# A nanobody against the bacterial ribonuclease VapC

The target was the ribonuclease VapC: MAAPPMTVLLDSDVLIDILRRHPAAEAWLKRDSEVEVAVHGVVAMEIISGSTNKDDLRRNQAFLSRFTIAWPTPTEFEQAYLLLGEYHLATGINIPDCLIAATALNRGWQLFTFNLKHYRHIAGLQVNVPYTR

The starting nanobody, numbered sequentially along its chain, was: QVQLVQSGGGLVQAGGSLRLSCAASVRISSLRGMGWYRQAPGKQRELVADIFINGIIDYADSGKGRFTISRDNAKNTVYLQMNRLKPEDTAVYYCHAYLSSRPFDEAWGQGTQVTVSS

Here is the predicted structure of the unmutated complex.
């Protein structure tokens, strides 16, 4: 019996806590040293777009270089399109979150975020809050 | 078990230059990144420079413009060239490596003293 991959997907809010050395975030990451962390391509782009100058941009690029970036496949884009049609009116979910959800679903990864509102209703998605802020 | 073996360092007068070397026991092209940290007595360890497998380089403000990090994949070695050294650069310098995407999967060198006299 093969164990499933121990890859988890972190949303922007968790990654920003890690970038800023938030004690709860670091303690949570140390809890399971066997976990591989992936960053969705949309989340990576959100972090880059938050840069305020060239030094900040390079710092964010360096931070992201520590992690595997999960770029969505064409299939995952199509899945995100279907999720948007199914959940947008009910939950307010929008394109970035649909892409994140589609990747997590397609790859069987857990998603960690503080923003459960958009994700908790998506069938089959494993989503959890990682720690108390 | 990845080992990082440092060389270089020592005593130099202000305005001088030093080059630190760090040899890895594995191919550095298999690592996420390598870099240098430093720690002065009574102070917290701080980043000096990181270089990542994707070519991204990050310099801390304290050495920006004076320090250059580089790598030689054939020699499995990362270098820190430190120019125009100041007494404030006096510290123990540690080589560091990010081994994988797993958090805290890292290695440290043994440390080397750099002392900059006025």
């Amino acid at each position: 019996m093969a164990a499933p991959p121990m890859t988890v997907l972190l949303d922007s809010d968790v990654l920003i806590d890690i970038l800023r050395r938030h004690p709860a975030a670091e303690a949570w990451l140390k809890r399971d040293s066997e976990v591989e962390v992936a960053v969705h391509g949309v989340v990576a782009m959100e972090i880059i777009s938050g840069s305020t100058n060239k030094d900040d941009l390079r710092r964010n690029q360096a931070f992201l270089s520590r992690f595997t970036i999960a770029w969505p496949t064409p299939t995952e884009f199509e899945q995100a399109y279907l999720l948007l049609g199914e959940y947008h009116l009910a939950t307010g979910i929008n394109i970035p979150d649909c892409l994140i959800a589609a990747t997590a679903l397609n790859r069987g990864w857990q998603l960690f975020t503080f923003n459960l509102k958009h994700y908790r209703h998506i069938a089959g998605l494993q989503v959890n809050v990682p720690y108390t802020r | 078990q990845v080992q990082l073996v440092q060389s270089g360092g020592g005593l130099v007068q202000a305005g001088g230059s030093l080059r630190l070397s760090c040899a890895a026991s594995v191919r550095i092209s298999s690592l996420r990144g390598m870099g240098w940290y430093r720690q002065a007595p009574g102070k917290q360890r701080e980043l000096v420079a990181d270089i990542f497998i994707n070519g991204i380089i990050d310099y801390a403000d304290s050495g920006k413009g004076r320090f250059t990090i580089s790598r030689d994949n054939a020699k499995n070695t990362v270098y820190l060239q430190m120019n125009r050294l100041k007494p404030e650069d006096t510290a123990v310098y540690y080589c560091h490596a990010y081994l994988s995407s797993r958090p805290f999967d890292e290695a440290w060198g043994q440390g080397t003293q750099v002392t900059v006299s006025s």

None of these binders was made or tested, so all structures and effects on binding are predictions.

## CDR contacts around target residues 62 to 68

The first mutant combined N54S, D58Q and S101N, and was predicted to stabilize the complex. In CDR2, S54 kept the hydrogen bond to the target's S65, and Q58 lay against its A62 as the aspartate had. In CDR3, S101 had bonded to the backbone of the target's V37 and T68. N101 kept a hold on both backbones, added a further bond to T68 and packed against E36. Nearby, the binder's R32 traded its T68 bond for one to the S65 backbone, and its F52 lost touch with R66.

An amide can both donate and accept hydrogen bonds, which may suit this stretch of strand and loop, though no single change could be credited. All three were carried into the working design.

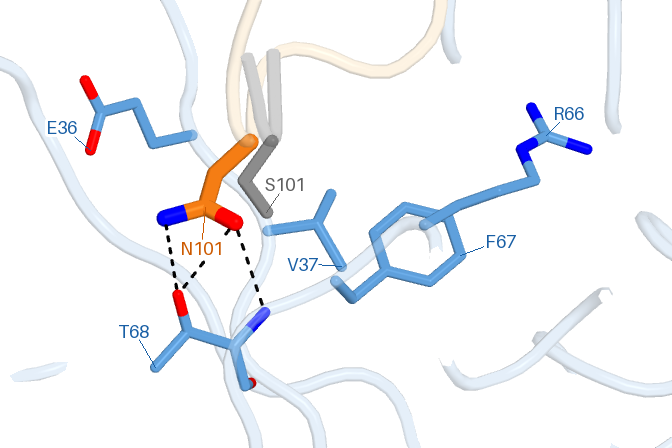
S101N beside target E36, V37 and T68, with the old side chain gray, the new one orange and the target's residues blue. Dashes in these pictures mark polar contacts in a single prediction; the text follows the consensus of the predictions, so the two can differ.

R32K, F52Y and N101S together made the modelled binder bind worse and were dropped. In CDR1, R32 had hydrogen-bonded to the backbone of the target's S65 and F67, whereas lysine merely rested against R66. S101 only grazed the target, and Y52 exchanged S65 for R66. The binder also lost the bond from S54 and the salt bridge from R102, and new backbone bonds to the target's R58 and L29 apparently did not compensate.

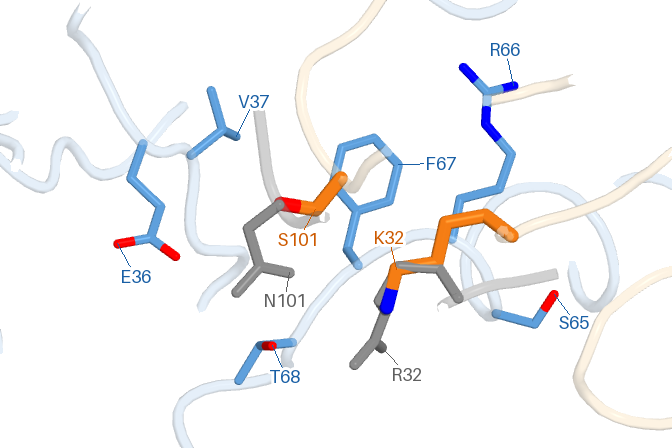
N101S and R32K near target V37, S65, R66, F67 and T68.

Following R32D, F52K and Y98N, predicted binding was far weaker. No reliable complex emerged, so only the old contacts offered clues. The mutant reversed the charge at 32, put a charge where F52 had covered the target's A62 and S65, and removed the Y98 ring from its R66.

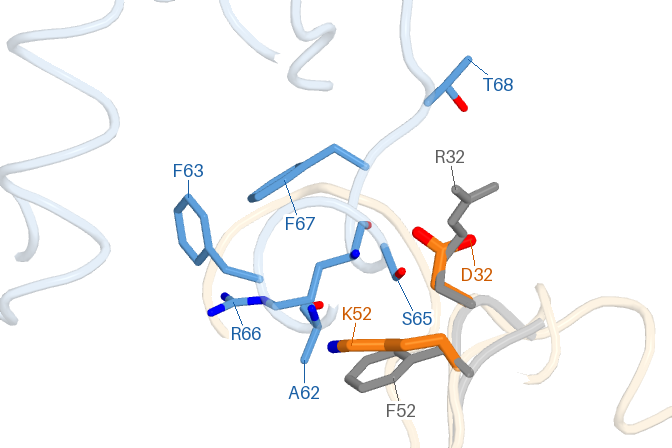
F52K and R32D laid onto the earlier pose, near target A62, S65, R66 and F67.

## CDR3 at the helix bearing target L29

F104Y was predicted to stabilize the complex and joined the working design. Both rings packed against the target's E26, L29 and K30, so the contacts did not explain the gain. A hydroxyl may suit a patch where two charged residues accompany a leucine, but no new hydrogen bond appeared.

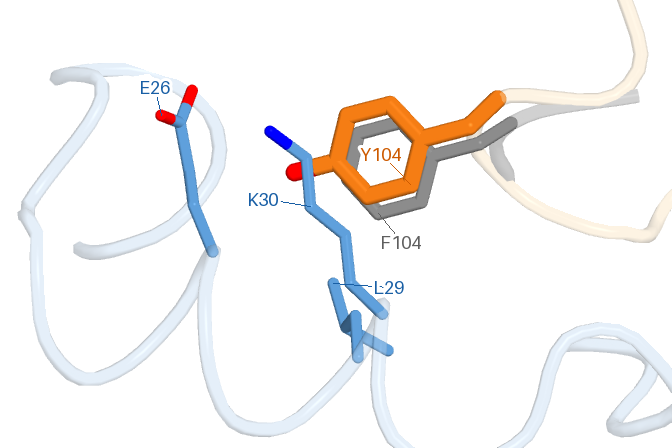
F104Y against target E26, L29 and K30.

## The surface around target A62 and R66

R32Y made the binder bind far worse in the prediction, with no convincing placement on the target. The arginine had bonded to the backbone of the target's S65, R66 and F67, where a helix runs into a loop. A guanidinium group can donate to several carbonyls at once. Neither tyrosine nor the earlier lysine could readily imitate that geometry, which probably mattered beyond bulk or charge.

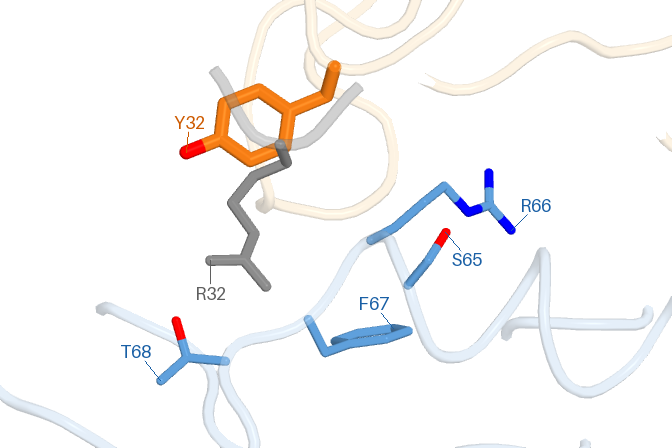
R32Y beside target S65, R66, F67 and T68.

With R32G, F52W and Y98P, the binder was expected to bind much more weakly, and its position became uncertain. Glycine removed the arginine's hydrogen bonds, tryptophan enlarged the ring over the target's A62, and proline replaced the ring on R66 while constraining the backbone. Any of these could have been responsible.

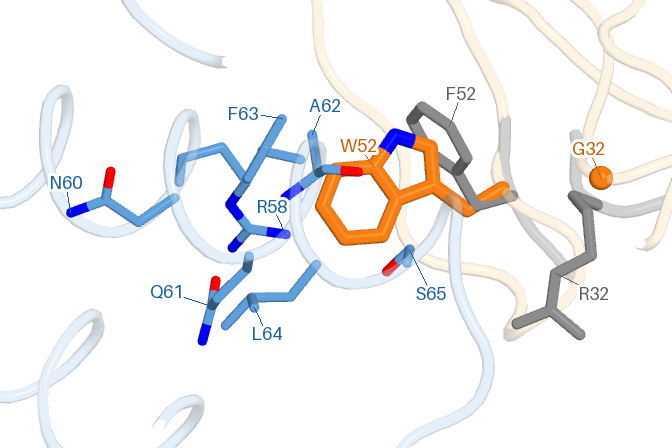
F52W and R32G superposed on the earlier pose, near target Q61, A62 and S65.

The computed outcome of F52I, Q58I and Y98R was a greatly destabilized complex with no dependable geometry. The binder's F52 and Q58 had both lain on the target's A62, and branched isoleucines may have fitted there poorly. Arginine at 98 also risked repelling the target's R66.

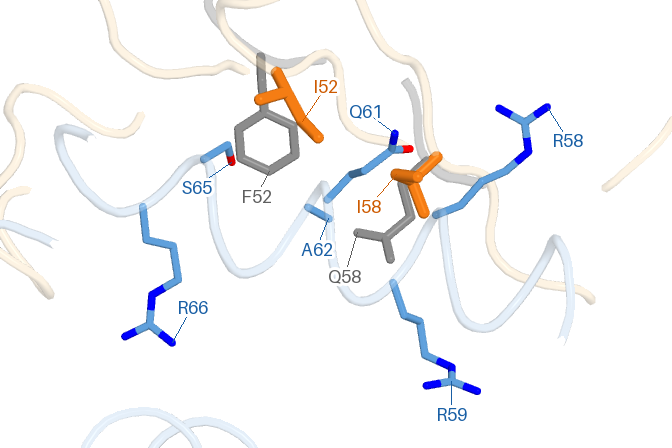
F52I and Q58I near target R58, Q61, A62 and S65.

I56K, I57D and P103W gave a binder predicted to bind far worse, and it could not be docked with confidence. I56 had packed against the target's Q61 and A62, I57 had only brushed its R58, and P103 had sat on L29 and V37. Two new charges in CDR2 and a bulky ring in CDR3 left the cause unresolved.

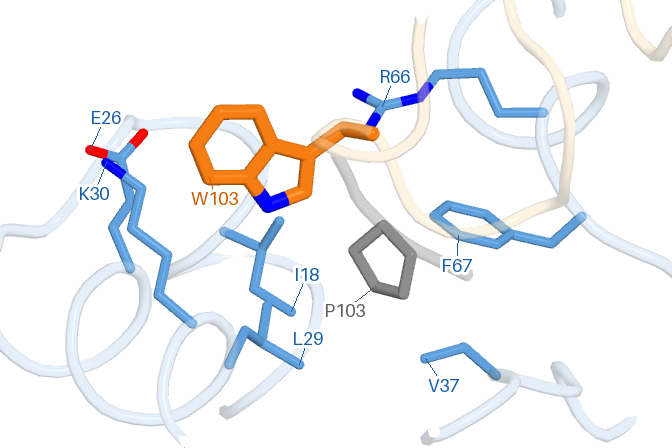
P103W laid onto the earlier pose, near target L29, V37 and F67.

After F52L alone, modelled binding was far weaker, again without a trustworthy complex. Leucine preserved hydrophobicity, so that property was apparently not enough. The target's small A62 and S65 leave a shallow helical surface that a flat phenyl ring may cover particularly well.

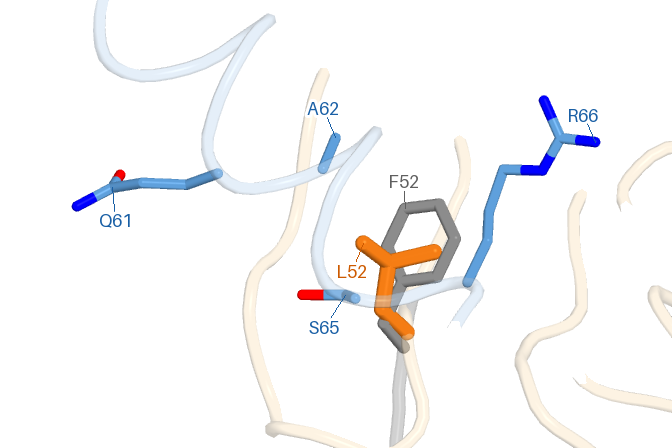
F52L placed on the earlier pose, beside target A62, S65 and R66.

## CDR3 across the strand and its flanking helices

R102L was predicted to destabilize the complex severely, leaving no settled binding mode. R102 had lain along the target's E34 and E36 and formed a salt bridge with E36. Leucine had no charge to offer this acidic pair, which probably explained the loss.

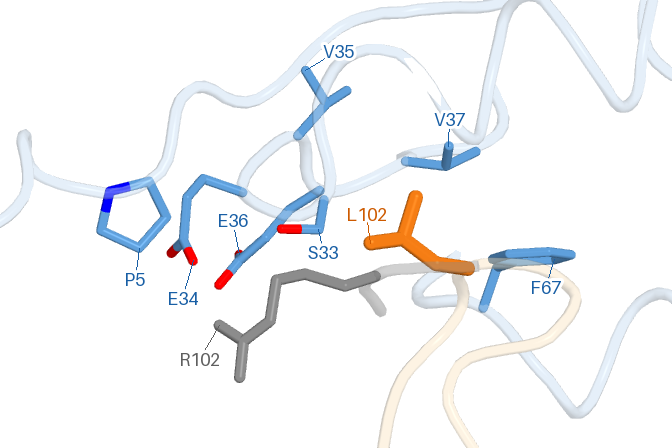
R102L overlaid on the earlier pose, near target E34 and E36.

F52Y, Y98L and Y104F made the computed binding far worse, and the nanobody's placement was unreliable. The last change restored a phenylalanine that earlier designs had tolerated. Suspicion therefore fell more on the hydroxyl added near the target's A62 or the ring removed from R66, though the mutant did not separate them.

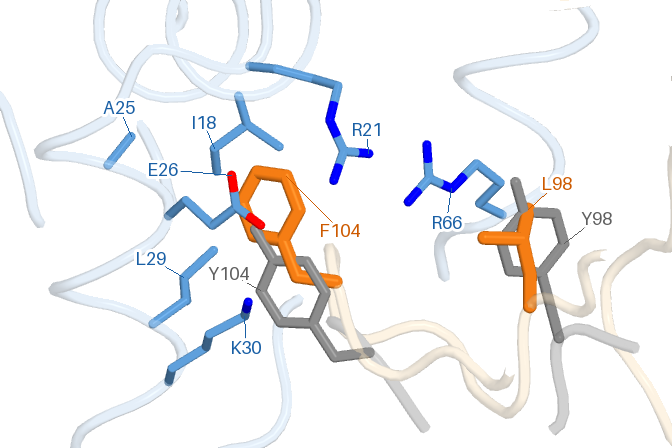
Y104F and Y98L near target E26, L29, K30 and R66.

Following S54P, Q58R and P103L, the binder was predicted to bind much more weakly, with no credible arrangement of the two proteins. Proline removed the hydroxyl at 54, which had bonded to the target's S65. The new arginine faced a helix already rich in arginines, and leucine altered the compact turn over the target's L29 and V37. Their separate costs were unknown.

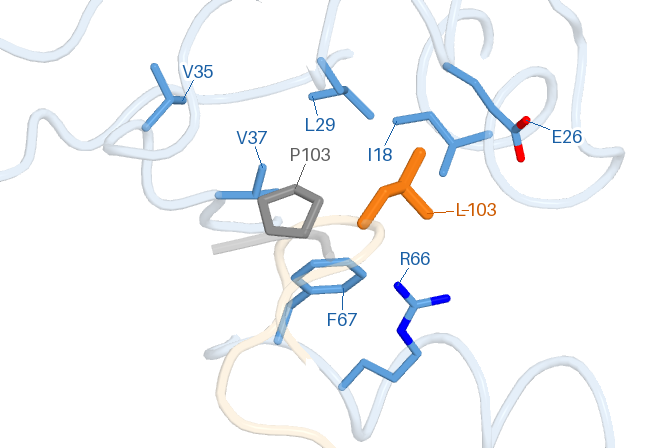
P103L laid onto the earlier pose, near target L29, V35 and V37.

Y98S on its own greatly destabilized the predicted complex, which became too uncertain to interpret. Y98 had packed against the target's R66, and aromatic rings make good partners for an arginine's flat, charged end. Every replacement tried here had been nonaromatic, but this mutant isolated the position and suggested that a hydroxyl without the ring was insufficient.

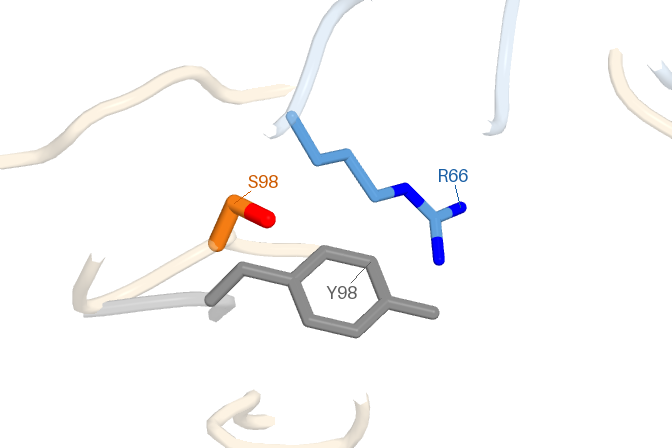
Y98S beside target R66.

N101R was expected to make the binder bind far worse, and no firm pose was found. N101 had nestled against the target's E36 while bonding to V37 and T68. Despite the nearby negative charge, arginine was probably too long for a site that had accommodated serine and asparagine.

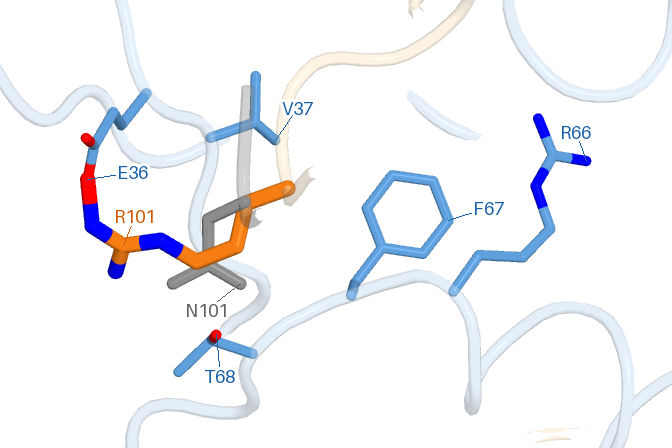
N101R near target E36, V37 and T68.

With R102K, modelled binding was about as strong as before, and the working design kept its arginine. Lysine still packed along the target's E34 and E36, with the salt bridge moving from E36 to E34. This position seemed to need a long, positive side chain, with either glutamate serving as its partner.

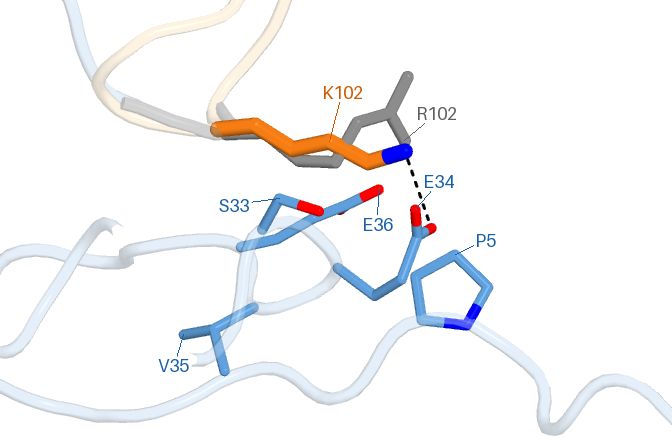
R102K beside target E34 and E36.

The predicted outcome of Y98K, R102E and Y104R was a much less stable complex, without a believable orientation. Each change brought like charges together: lysine near the target's R66, glutamate near E34 and E36, and arginine near K30. Two aromatic contacts were also given up, so repulsion was only one possible cause.

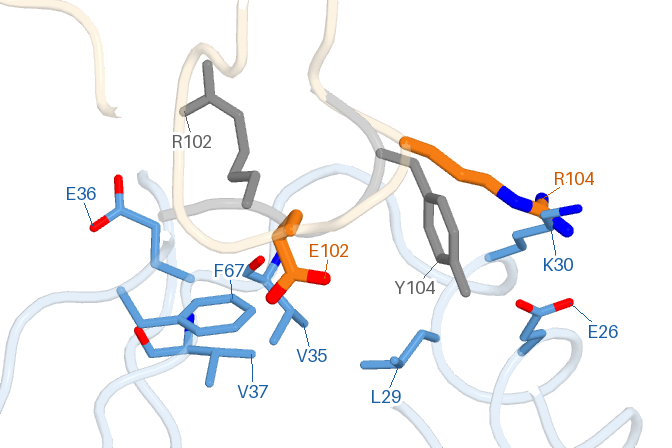
R102E and Y104R superposed on the earlier pose, near target E26, L29, K30 and E36.

R102F made the binder bind far worse in the model, which offered no clear docking position. Like leucine, phenylalanine could not form a salt bridge with the target's E34 or E36, supporting the inference that charge mattered more here than hydrophobic surface.

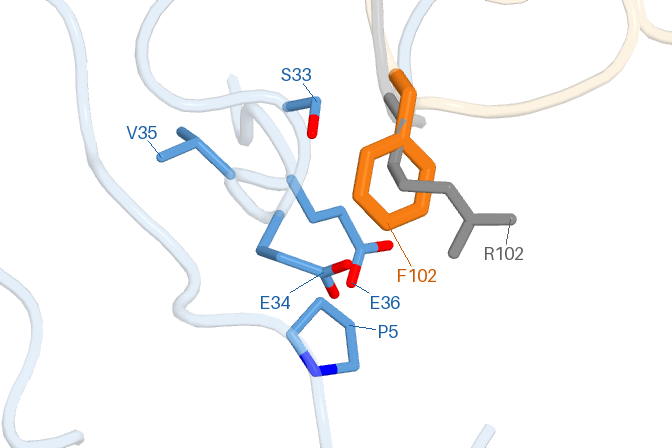
R102F beside target E34 and E36.

## The whole interface

The best design carried N54S, D58Q, S101N and F104Y. It was predicted to bind better than the starting nanobody, with moderate confidence in the interface.

Its sequence was: QVQLVQSGGGLVQAGGSLRLSCAASVRISSLRGMGWYRQAPGKQRELVADIFISGIIQYADSGKGRFTISRDNAKNTVYLQMNRLKPEDTAVYYCHAYLSNRPYDEAWGQGTQVTVSS

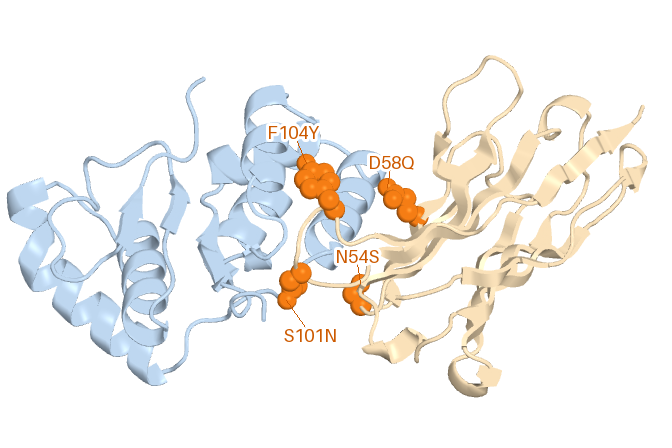
The final complex, with the target pale blue, the binder pale orange and the side chains that differ from the start as orange spheres.

The predictions favored a binder with arginine at 32 to engage the backbone of the target's S65 to F67, phenylalanine at 52 over A62 and S65, and tyrosine at 98 against R66. They also favored arginine or lysine at 102 for the target's E34 and E36, and tyrosine over phenylalanine at 104 for E26, L29 and K30.

A compact polar residue suited binder position 101, with asparagine preferred only as part of a set with S54 and Q58. The binder's I56 and P103 supplied packing but were never changed alone, and its K64, salt-bridged to the target's D55, was never varied. The clearest things to avoid, by these predictions, were giving up R32, replacing the rings at 52 or 98 with smaller nonaromatic side chains, placing a long side chain at 101, and removing the positive charge at 102.